Client: The target is an AraC family transcriptional regulator from Mesorhizobium: MRRHDDPREPTSGTDATRQPTLNVKGGLSVRGARRVQEFLNENFSRKLALSEMAAVCGLSPYHFMRAFSKTFGAPPHQYVLDLRLDFAERLLLDRRMTIAEIAHLCGFSSQSHFTTMMKKYRGVTPLQARSGKLRREA

The starting nanobody, numbered sequentially along its chain, is: QVQLVESGGGMVQPGGSLRLSCAASGFPVFLGRNSWVRRAPGKGPEWVSVIRNPGGKTSYADSVEGRFTISRDNAKNTLYLQMNSLKPEDTALYYCARLRYYDGKWEAGYWGQGTQVTVSS

This is the structural model for those sequences.
């Protein structure tokens, strides 16, 4: 049972007198996190190997996977998906672009893959989002 | 070690305003996904708002949209919840949470002790 991780169950607070630390224990350094964040912001629309991302931080792929997840709260592939969907949402505002074009520009393998991912993680299809209603995060 | 400490609660008249603060340590607030959650008397947790990386995008529960604003100060590593036009139904213990992605969904991984907000005349 994962009681501390259940969103329905608040956990005990922590001592506010401790000096804030910016590095997550077992995570990426703040500098490493910023470097990989910049790298992902510039490259999310193409295929990215885990080893490529890890190299930005000077880590092995396995160490990088764990450290990244601790720092960002999600594994790298989920972070990239969020970047792609966020970009797609901005492009959907331009009604001159087709759904297929947006899928390609955002790095999805197909329009159907894009539609499936957007519905799963944003609660609406690209066509529904374009009609002026974006669902709030579920 | 991740730590979250909420403050700024208190008693306020309906229509009033409060600003809640959440001092975070053990992680930078600008790299994670963070949320305000509230628990009204005798009720389960209800999530209120989220701010997420990248881009500092925000979202809100329908019940607070237009009245509440989540923000962060990266230099102070602090999250805020500006609450305007408060109603008696906003009375609750408010928690700041750091979210994590687990088993296909986002959930609260860490919470503070909360800060009480009471709206009554």
């Amino acid at each position: 049972m994962r009681r501390h991780d259940d969103p329905r169950e608040p956990t005990s607070g922590t001592d506010a007198t401790r000096q804030p630390t910016l590095n997550v224990k077992g995570g990426l350094s703040v500098r490493g996190a910023r470097r990989v964040q910049e790298f992902l912001n510039e490259n999310f629309s193409r295929k990215l190997a885990l080893s490529e991302m890890a190299a930005v931080c000077g880590l092995s792929p396995y160490h990088f996977m764990r450290a990244f997840s601790k720092t960002f709260g999600a594994p790298p592939h989920q972070y990239v998906l969020d970047l792609r969907l966020d970009f797609a949402e901005r492009l959907l505002l331009d009604r001159r672009m087709t759904i297929a074009e947006i899928a390609h520009l955002c790095g999805f393998s197909s329009q159907s893959h894009f539609t499936t991912m957007m519905k799963k993680y944003r609660g609406v299809t690209p066509l529904q989002a374009r009609s002026g209603k974006l669902r709030r995060e579920a | 070690q991740v730590q979250l400490v909420e403050s700024g609660g208190g008693m306020v008249q309906p229509g009033g305003s409060l600003r809640l603060s959440c001092a975070a340590s053990g992680f930078p607030v600008f790299l994670g996904r963070n949320s305000w959650v509230r628990r009204a008397p005798g009720k389960g947790p209800e999530w209120v708002s989220v701010i997420r990386n990248p881009g500092g995008k925000t979202s809100y529960a329908d019940s607070v949209e237009g009245r509440f604003t989540i923000s962060r100060d990266n230099a102070k590593n602090t999250l805020y919840l500006q609450m305007n036009s408060l109603k008696p139904e906003d009375t609750a213990l408010y928690y700041c949470a750091r979210l994590r992605y687990y088993d296909g969904k986002w959930e609260a991984g860490y919470w503070g002790q909360g800060t009480q907000v009471t709206v009554s005349s």

Consultant: All structures and binding outcomes here are a model's predictions, not measurements.

Client: How does the first round, F30E/K57R, fare?

Consultant: It scores above the start and becomes the baseline. In CDR2, Lys57 only rests against target Asp86, while Arg57 forms salt bridges with Asp86 and Glu89, despite positive charges nearby. In CDR1, Glu30 meets target Pro20, where Phe30 has no steady partner. The bridges plausibly help, but neither mutation is isolated.

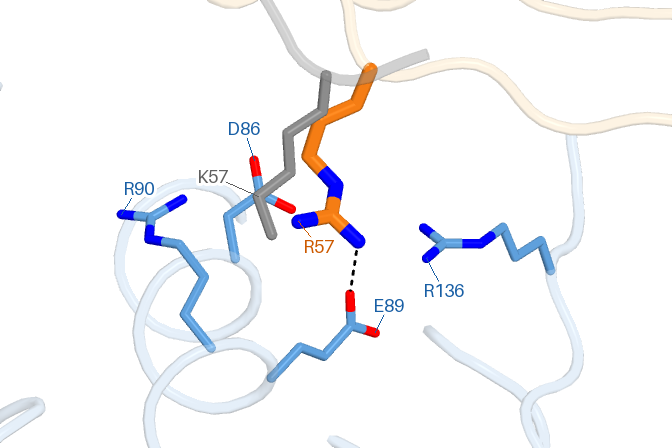
K57R with the old side chain gray, the new one orange, and target Asp86, Glu89, Arg90 and Arg136 blue. In every panel, a dashed line is a polar contact in that particular model; the description keeps to bonds found in a majority of the models.

Client: What about R52S/R98K?

Consultant: That scores far below the baseline, with no reliable binding pose. Arg52 pairs with target Asp86, and Arg98 hydrogen-bonds to the target backbone at Lys70 and Thr71. Serine lacks the charge and lysine the branched hydrogen-bonding head, so either could be responsible.

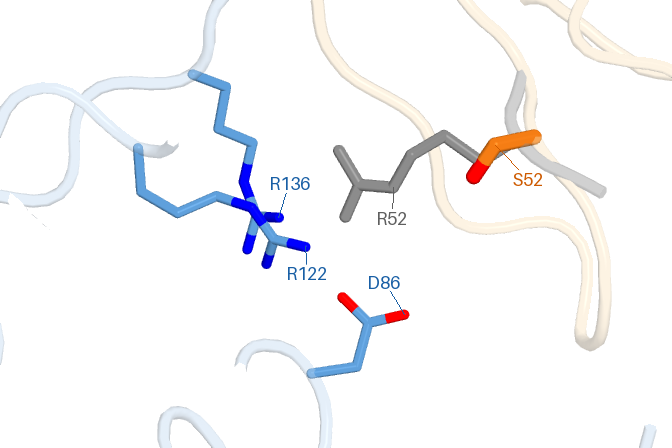
R52S laid onto the earlier pose, near target Asp86, Arg122 and Arg136.

Client: And R52Y/L99R?

Consultant: It also scores far below, and cannot be placed confidently. Tyrosine cannot reproduce Arg52's salt bridge to target Asp86. Leu99 only grazes target Gly73, though a charge there might disturb the binder's CDR3 loop.

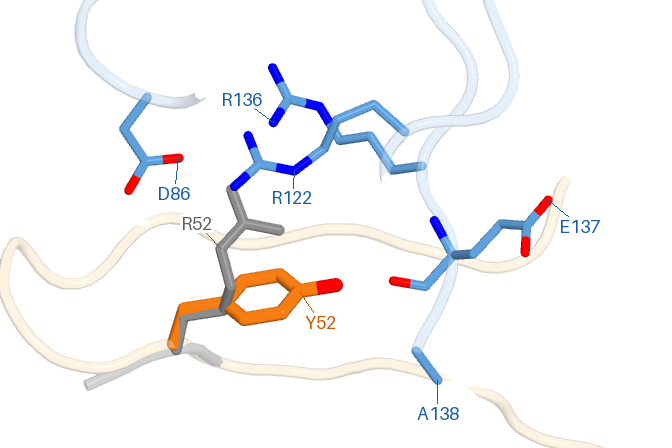
R52Y laid onto the earlier pose, near target Asp86, Arg122 and Glu137.

Client: What does L31F/G109E do?

Consultant: It scores far above the baseline, and both mutations carry forward. Leu31 in CDR1 touches target Thr71 and Phe72. Phe31 keeps those and adds Val30, Ala33, Arg34 and Gln37, so the ring probably fills the space between these helices better. As the pose shifts, binder Glu30 gains a salt bridge to target Arg34, while Tyr101 loses its hydrogen bond to target Tyr121. Position 109 has no steady contact either way, though it could act indirectly.

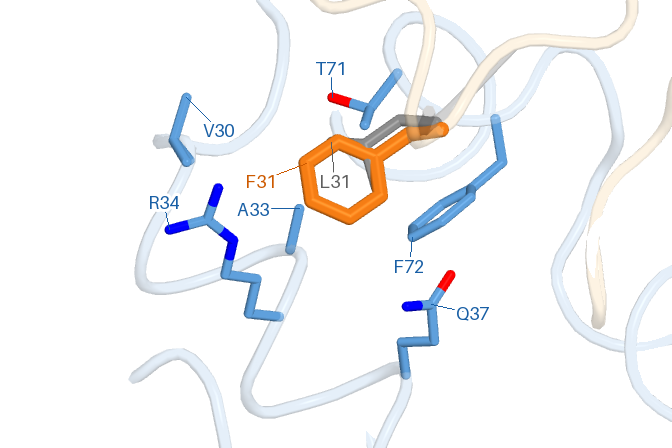
L31F, with the old binder laid onto the new pose, among target Ala33, Arg34, Gln37, Thr71 and Phe72.

Client: How about E30W/R33Y?

Consultant: The pair scores far below the baseline, leaving no trustworthy pose. It removes the charge that pairs Glu30 with target Arg34, plus the Arg33 side chain, which here hydrogen-bonds to the backbone of target Ala138. Aromatic bulk seems a poor substitute at one or both sites.

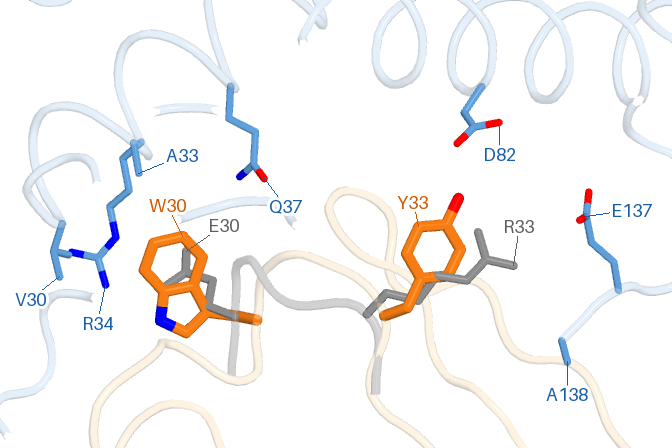
E30W/R33Y laid onto the earlier pose, near target Arg34, Asp82 and Ala138.

Client: What happens with R57E/Y102P?

Consultant: It scores far below. Glu57 gains a salt bridge to target Arg90 but gives up those to Asp86 and Glu89, bringing a negative charge beside two acids. Position 102 has no steady contact before or after, although proline could distort CDR3 next to Tyr101.

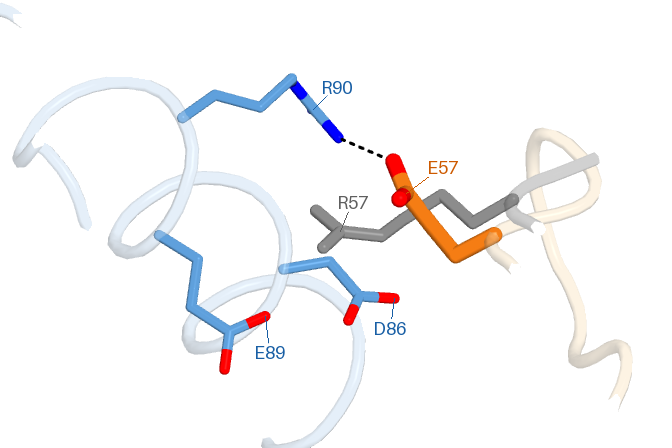
R57E beside target Asp86, Glu89 and Arg90.

Client: And P28L/G32S/N34L/N53V?

Consultant: This round scores above the baseline and replaces it. Leu28 keeps proline's contact with target Leu22 and reaches Val30. Val53 settles against target Phe72 and Tyr79, which asparagine only skims, and binder Pro54 now meets target Tyr79 and Asp82. Ser32 just brushes target Thr71, and Leu34 has no steady partner. Better hydrophobic packing may outweigh the loss of Arg52's bridge to target Asp86, but the four mutations cannot be separated.

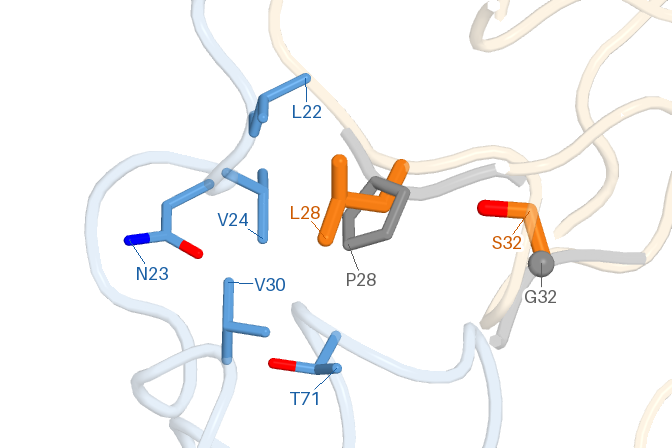
P28L/G32S near target Leu22, Val30 and Thr71.

Client: Where does R52S/G55R/Y101W/K105R land?

Consultant: It scores below the baseline. Trp101 adds contact with target Pro75 and Tyr121 but loses tyrosine's hydrogen bond to Gln78. Unlike glycine, Arg55 reaches target Asn41 and Leu83, but it sits near the like-charged Arg90. Binder positions 52 and 105 have faint contacts at most. Charge repulsion or lost glycine flexibility could explain the drop.

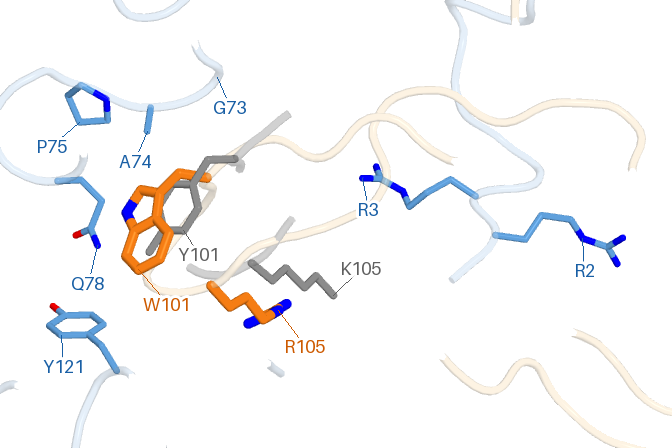
Y101W/K105R with target Arg3, Pro75, Gln78 and Tyr121.

Client: What of G26Q/F31Q/P54Y/Y101D?

Consultant: That scores far below, without a dependable pose. Gly26 is peripheral, but polar side chains replace both Phe31's ring between the target helices and Tyr101's ring against target Ala74 and Gln78. Tyrosine may also crowd Pro54's site by target Leu83. Lost packing is a likely cause.

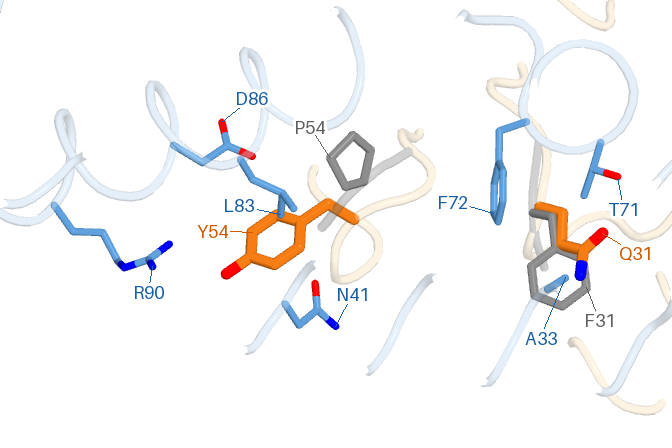
P54Y/F31Q laid onto the earlier pose, near target Ala33, Phe72 and Leu83.

Client: How does R33L/S59Y compare?

Consultant: It scores far below the baseline, where Arg33 forms a salt bridge with target Asp82. Leu33 has no steady contact, and Tyr59, like serine, only brushes the surface. Binder Arg52 takes over Asp82 in a shifted pose, but it also approaches target Arg122 and apparently does not compensate.

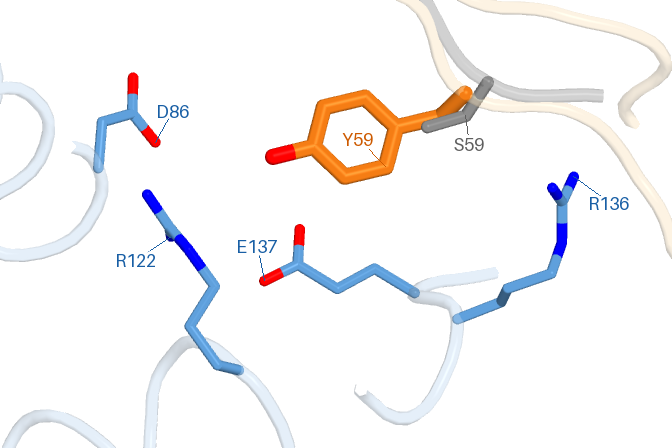
S59Y near target Asp86, Arg122, Arg136 and Glu137.

Client: And F31S/V50W/P54W/W106I?

Consultant: This set scores far below, and its placement is uncertain. Serine removes Phe31's ring, and isoleucine shrinks the side chain lying on target Gly73 and Ala74. The new tryptophans may be too large where Val50 meets target Ala138 and Pro54 meets target Tyr79, Asp82 and Leu83.

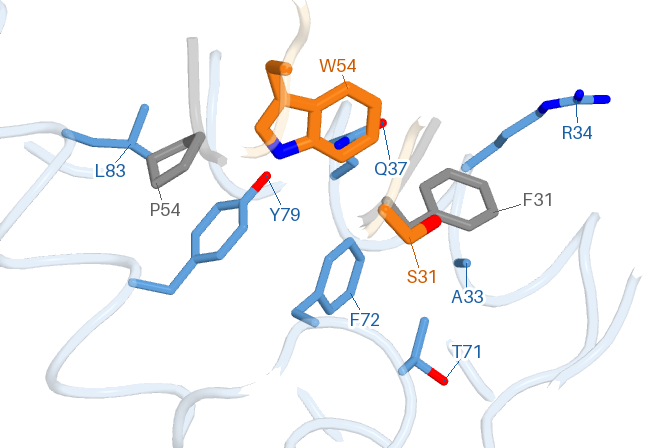
F31S/P54W laid onto the earlier pose, near target Gln37, Phe72, Tyr79 and Leu83.

Client: What comes of L28I/P54I?

Consultant: It scores about level with the baseline, which stays. Ile28 keeps target Leu22 but loses Val30, Ile54 covers the same residues as proline, and Arg52 regains its bridge to target Asp86. These modest hydrophobic swaps appear tolerated, at least together.

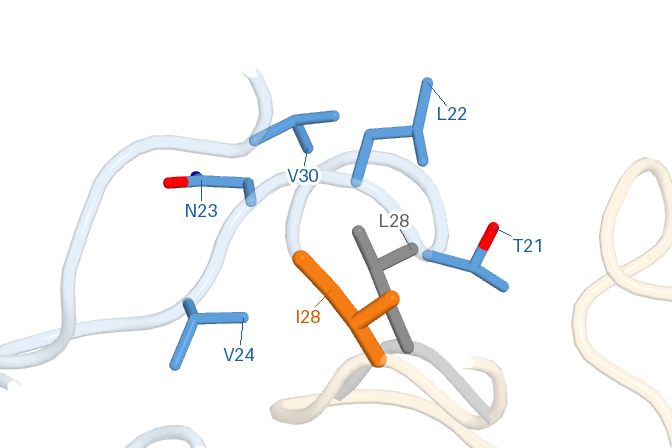
L28I beside target Leu22, Val24 and Val30.

Client: How about Y101W/A108P?

Consultant: The score is essentially unchanged, so neither is kept. Trp101 retains the backbone hydrogen bond to target Gly73 and again trades the Gln78 hydrogen bond for wider packing. Position 108 has no steady contact. This suggests that the earlier drop involving Y101W owes more to its companion mutations.

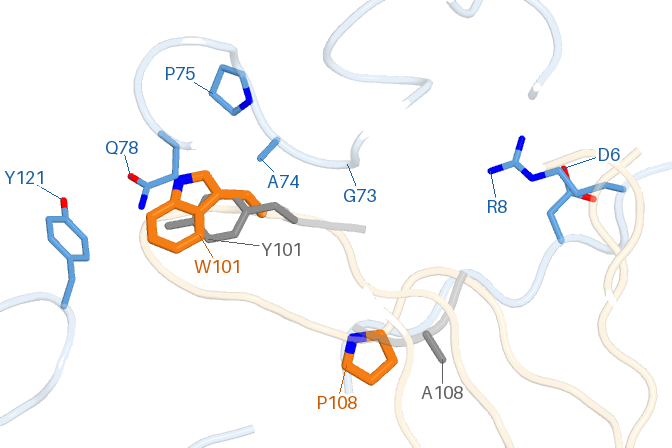
Y101W/A108P with target Gly73, Pro75, Gln78 and Tyr121.

Client: What does F31I/L99M give?

Consultant: It scores far below the baseline, with no convincing pose. Leu99 hardly touches the target, so suspicion falls mainly on position 31. Isoleucine is hydrophobic, but probably cannot span from target Ala33 to Phe72 as the flat ring does.

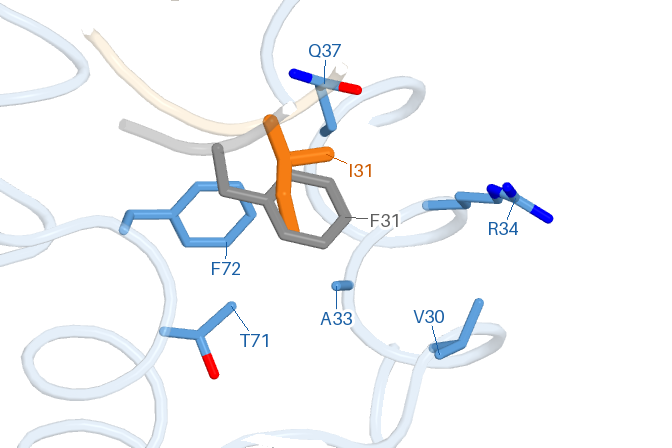
F31I among target Ala33, Arg34, Gln37, Thr71 and Phe72.

Client: And R33M/Y101S?

Consultant: That round scores below the baseline. Met33 loses the salt bridge to target Asp82. Ser101 keeps the hydrogen bonds to target Gly73 and Gln78 but loses the ring's packing, and binder Trp106 slips off target Gly73 and Ala74. A new bridge from binder Asp103 to target Lys120 seems insufficient to offset this.

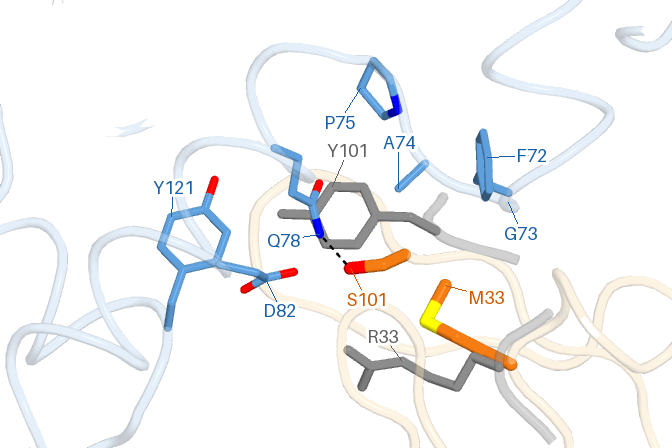
Y101S/R33M near target Gly73, Ala74, Gln78 and Asp82.

Client: How does R52Y/V53P fare?

Consultant: It scores far below. Pro53 loses valine's packing against target Phe72 and Tyr79, and neighbouring Pro54 leaves target Asp82, perhaps because consecutive prolines reshape CDR2. Arg52 has only glancing contacts here and Tyr52 no steady ones, so contacts say little about that mutation's share.

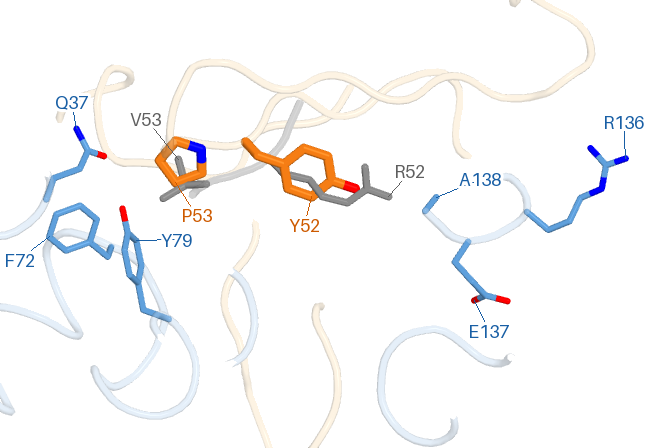
V53P/R52Y with target Gln37, Phe72, Tyr79 and Glu137.

Client: Which design is best overall?

Consultant: The one carrying P28L/F30E/L31F/G32S/N34L/N53V/K57R/G109E. It scores far above the start and has a confidently predicted interface: QVQLVESGGGMVQPGGSLRLSCAASGFLVEFSRLSWVRRAPGKGPEWVSVIRVPGGRTSYADSVEGRFTISRDNAKNTLYLQMNSLKPEDTALYYCARLRYYDGKWEAEYWGQGTQVTVSS

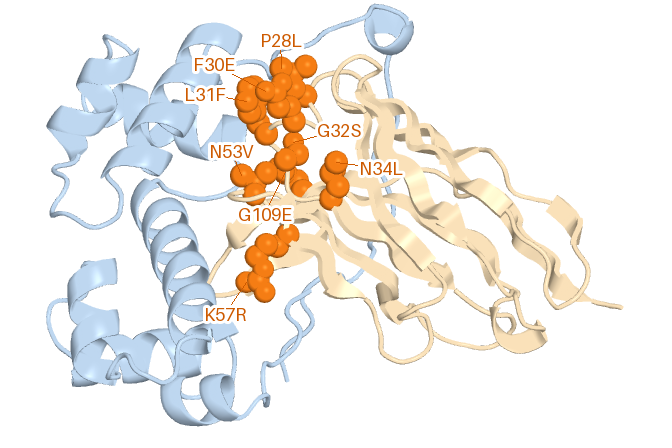
The final complex, with the target pale blue, the binder pale orange and side chains that differ from the start as orange spheres.

Client: So what does this target want from a binder?

Consultant: The predictions favor hydrophobic packing supported by matched charges. On the binder, that means phenylalanine at 31 between the target helices, and modest nonpolar side chains at 28 against target Leu22 and at 53 and 54 around target Tyr79. In CDR3, they favor tyrosine or tryptophan at 101 alongside Trp106 over target Gly73 and Ala74, with Arg98 bonding to the target backbone.

The favored binder-to-target charge pairs are Glu30 with Arg34, Arg33 with Asp82, and Arg57 with Asp86 and Glu89. Framework Asp62 and Glu65 also pair with target Arg136, though no round tests them.

Designs score lower when they lose the ring at 31, neutralize 33, reverse the charge at 57 or put proline at 53. Every design replacing Arg52 also scores lower, even when its contacts are faint. Because mutations always come in groups, these are inferences, but the predictions favor avoiding those changes.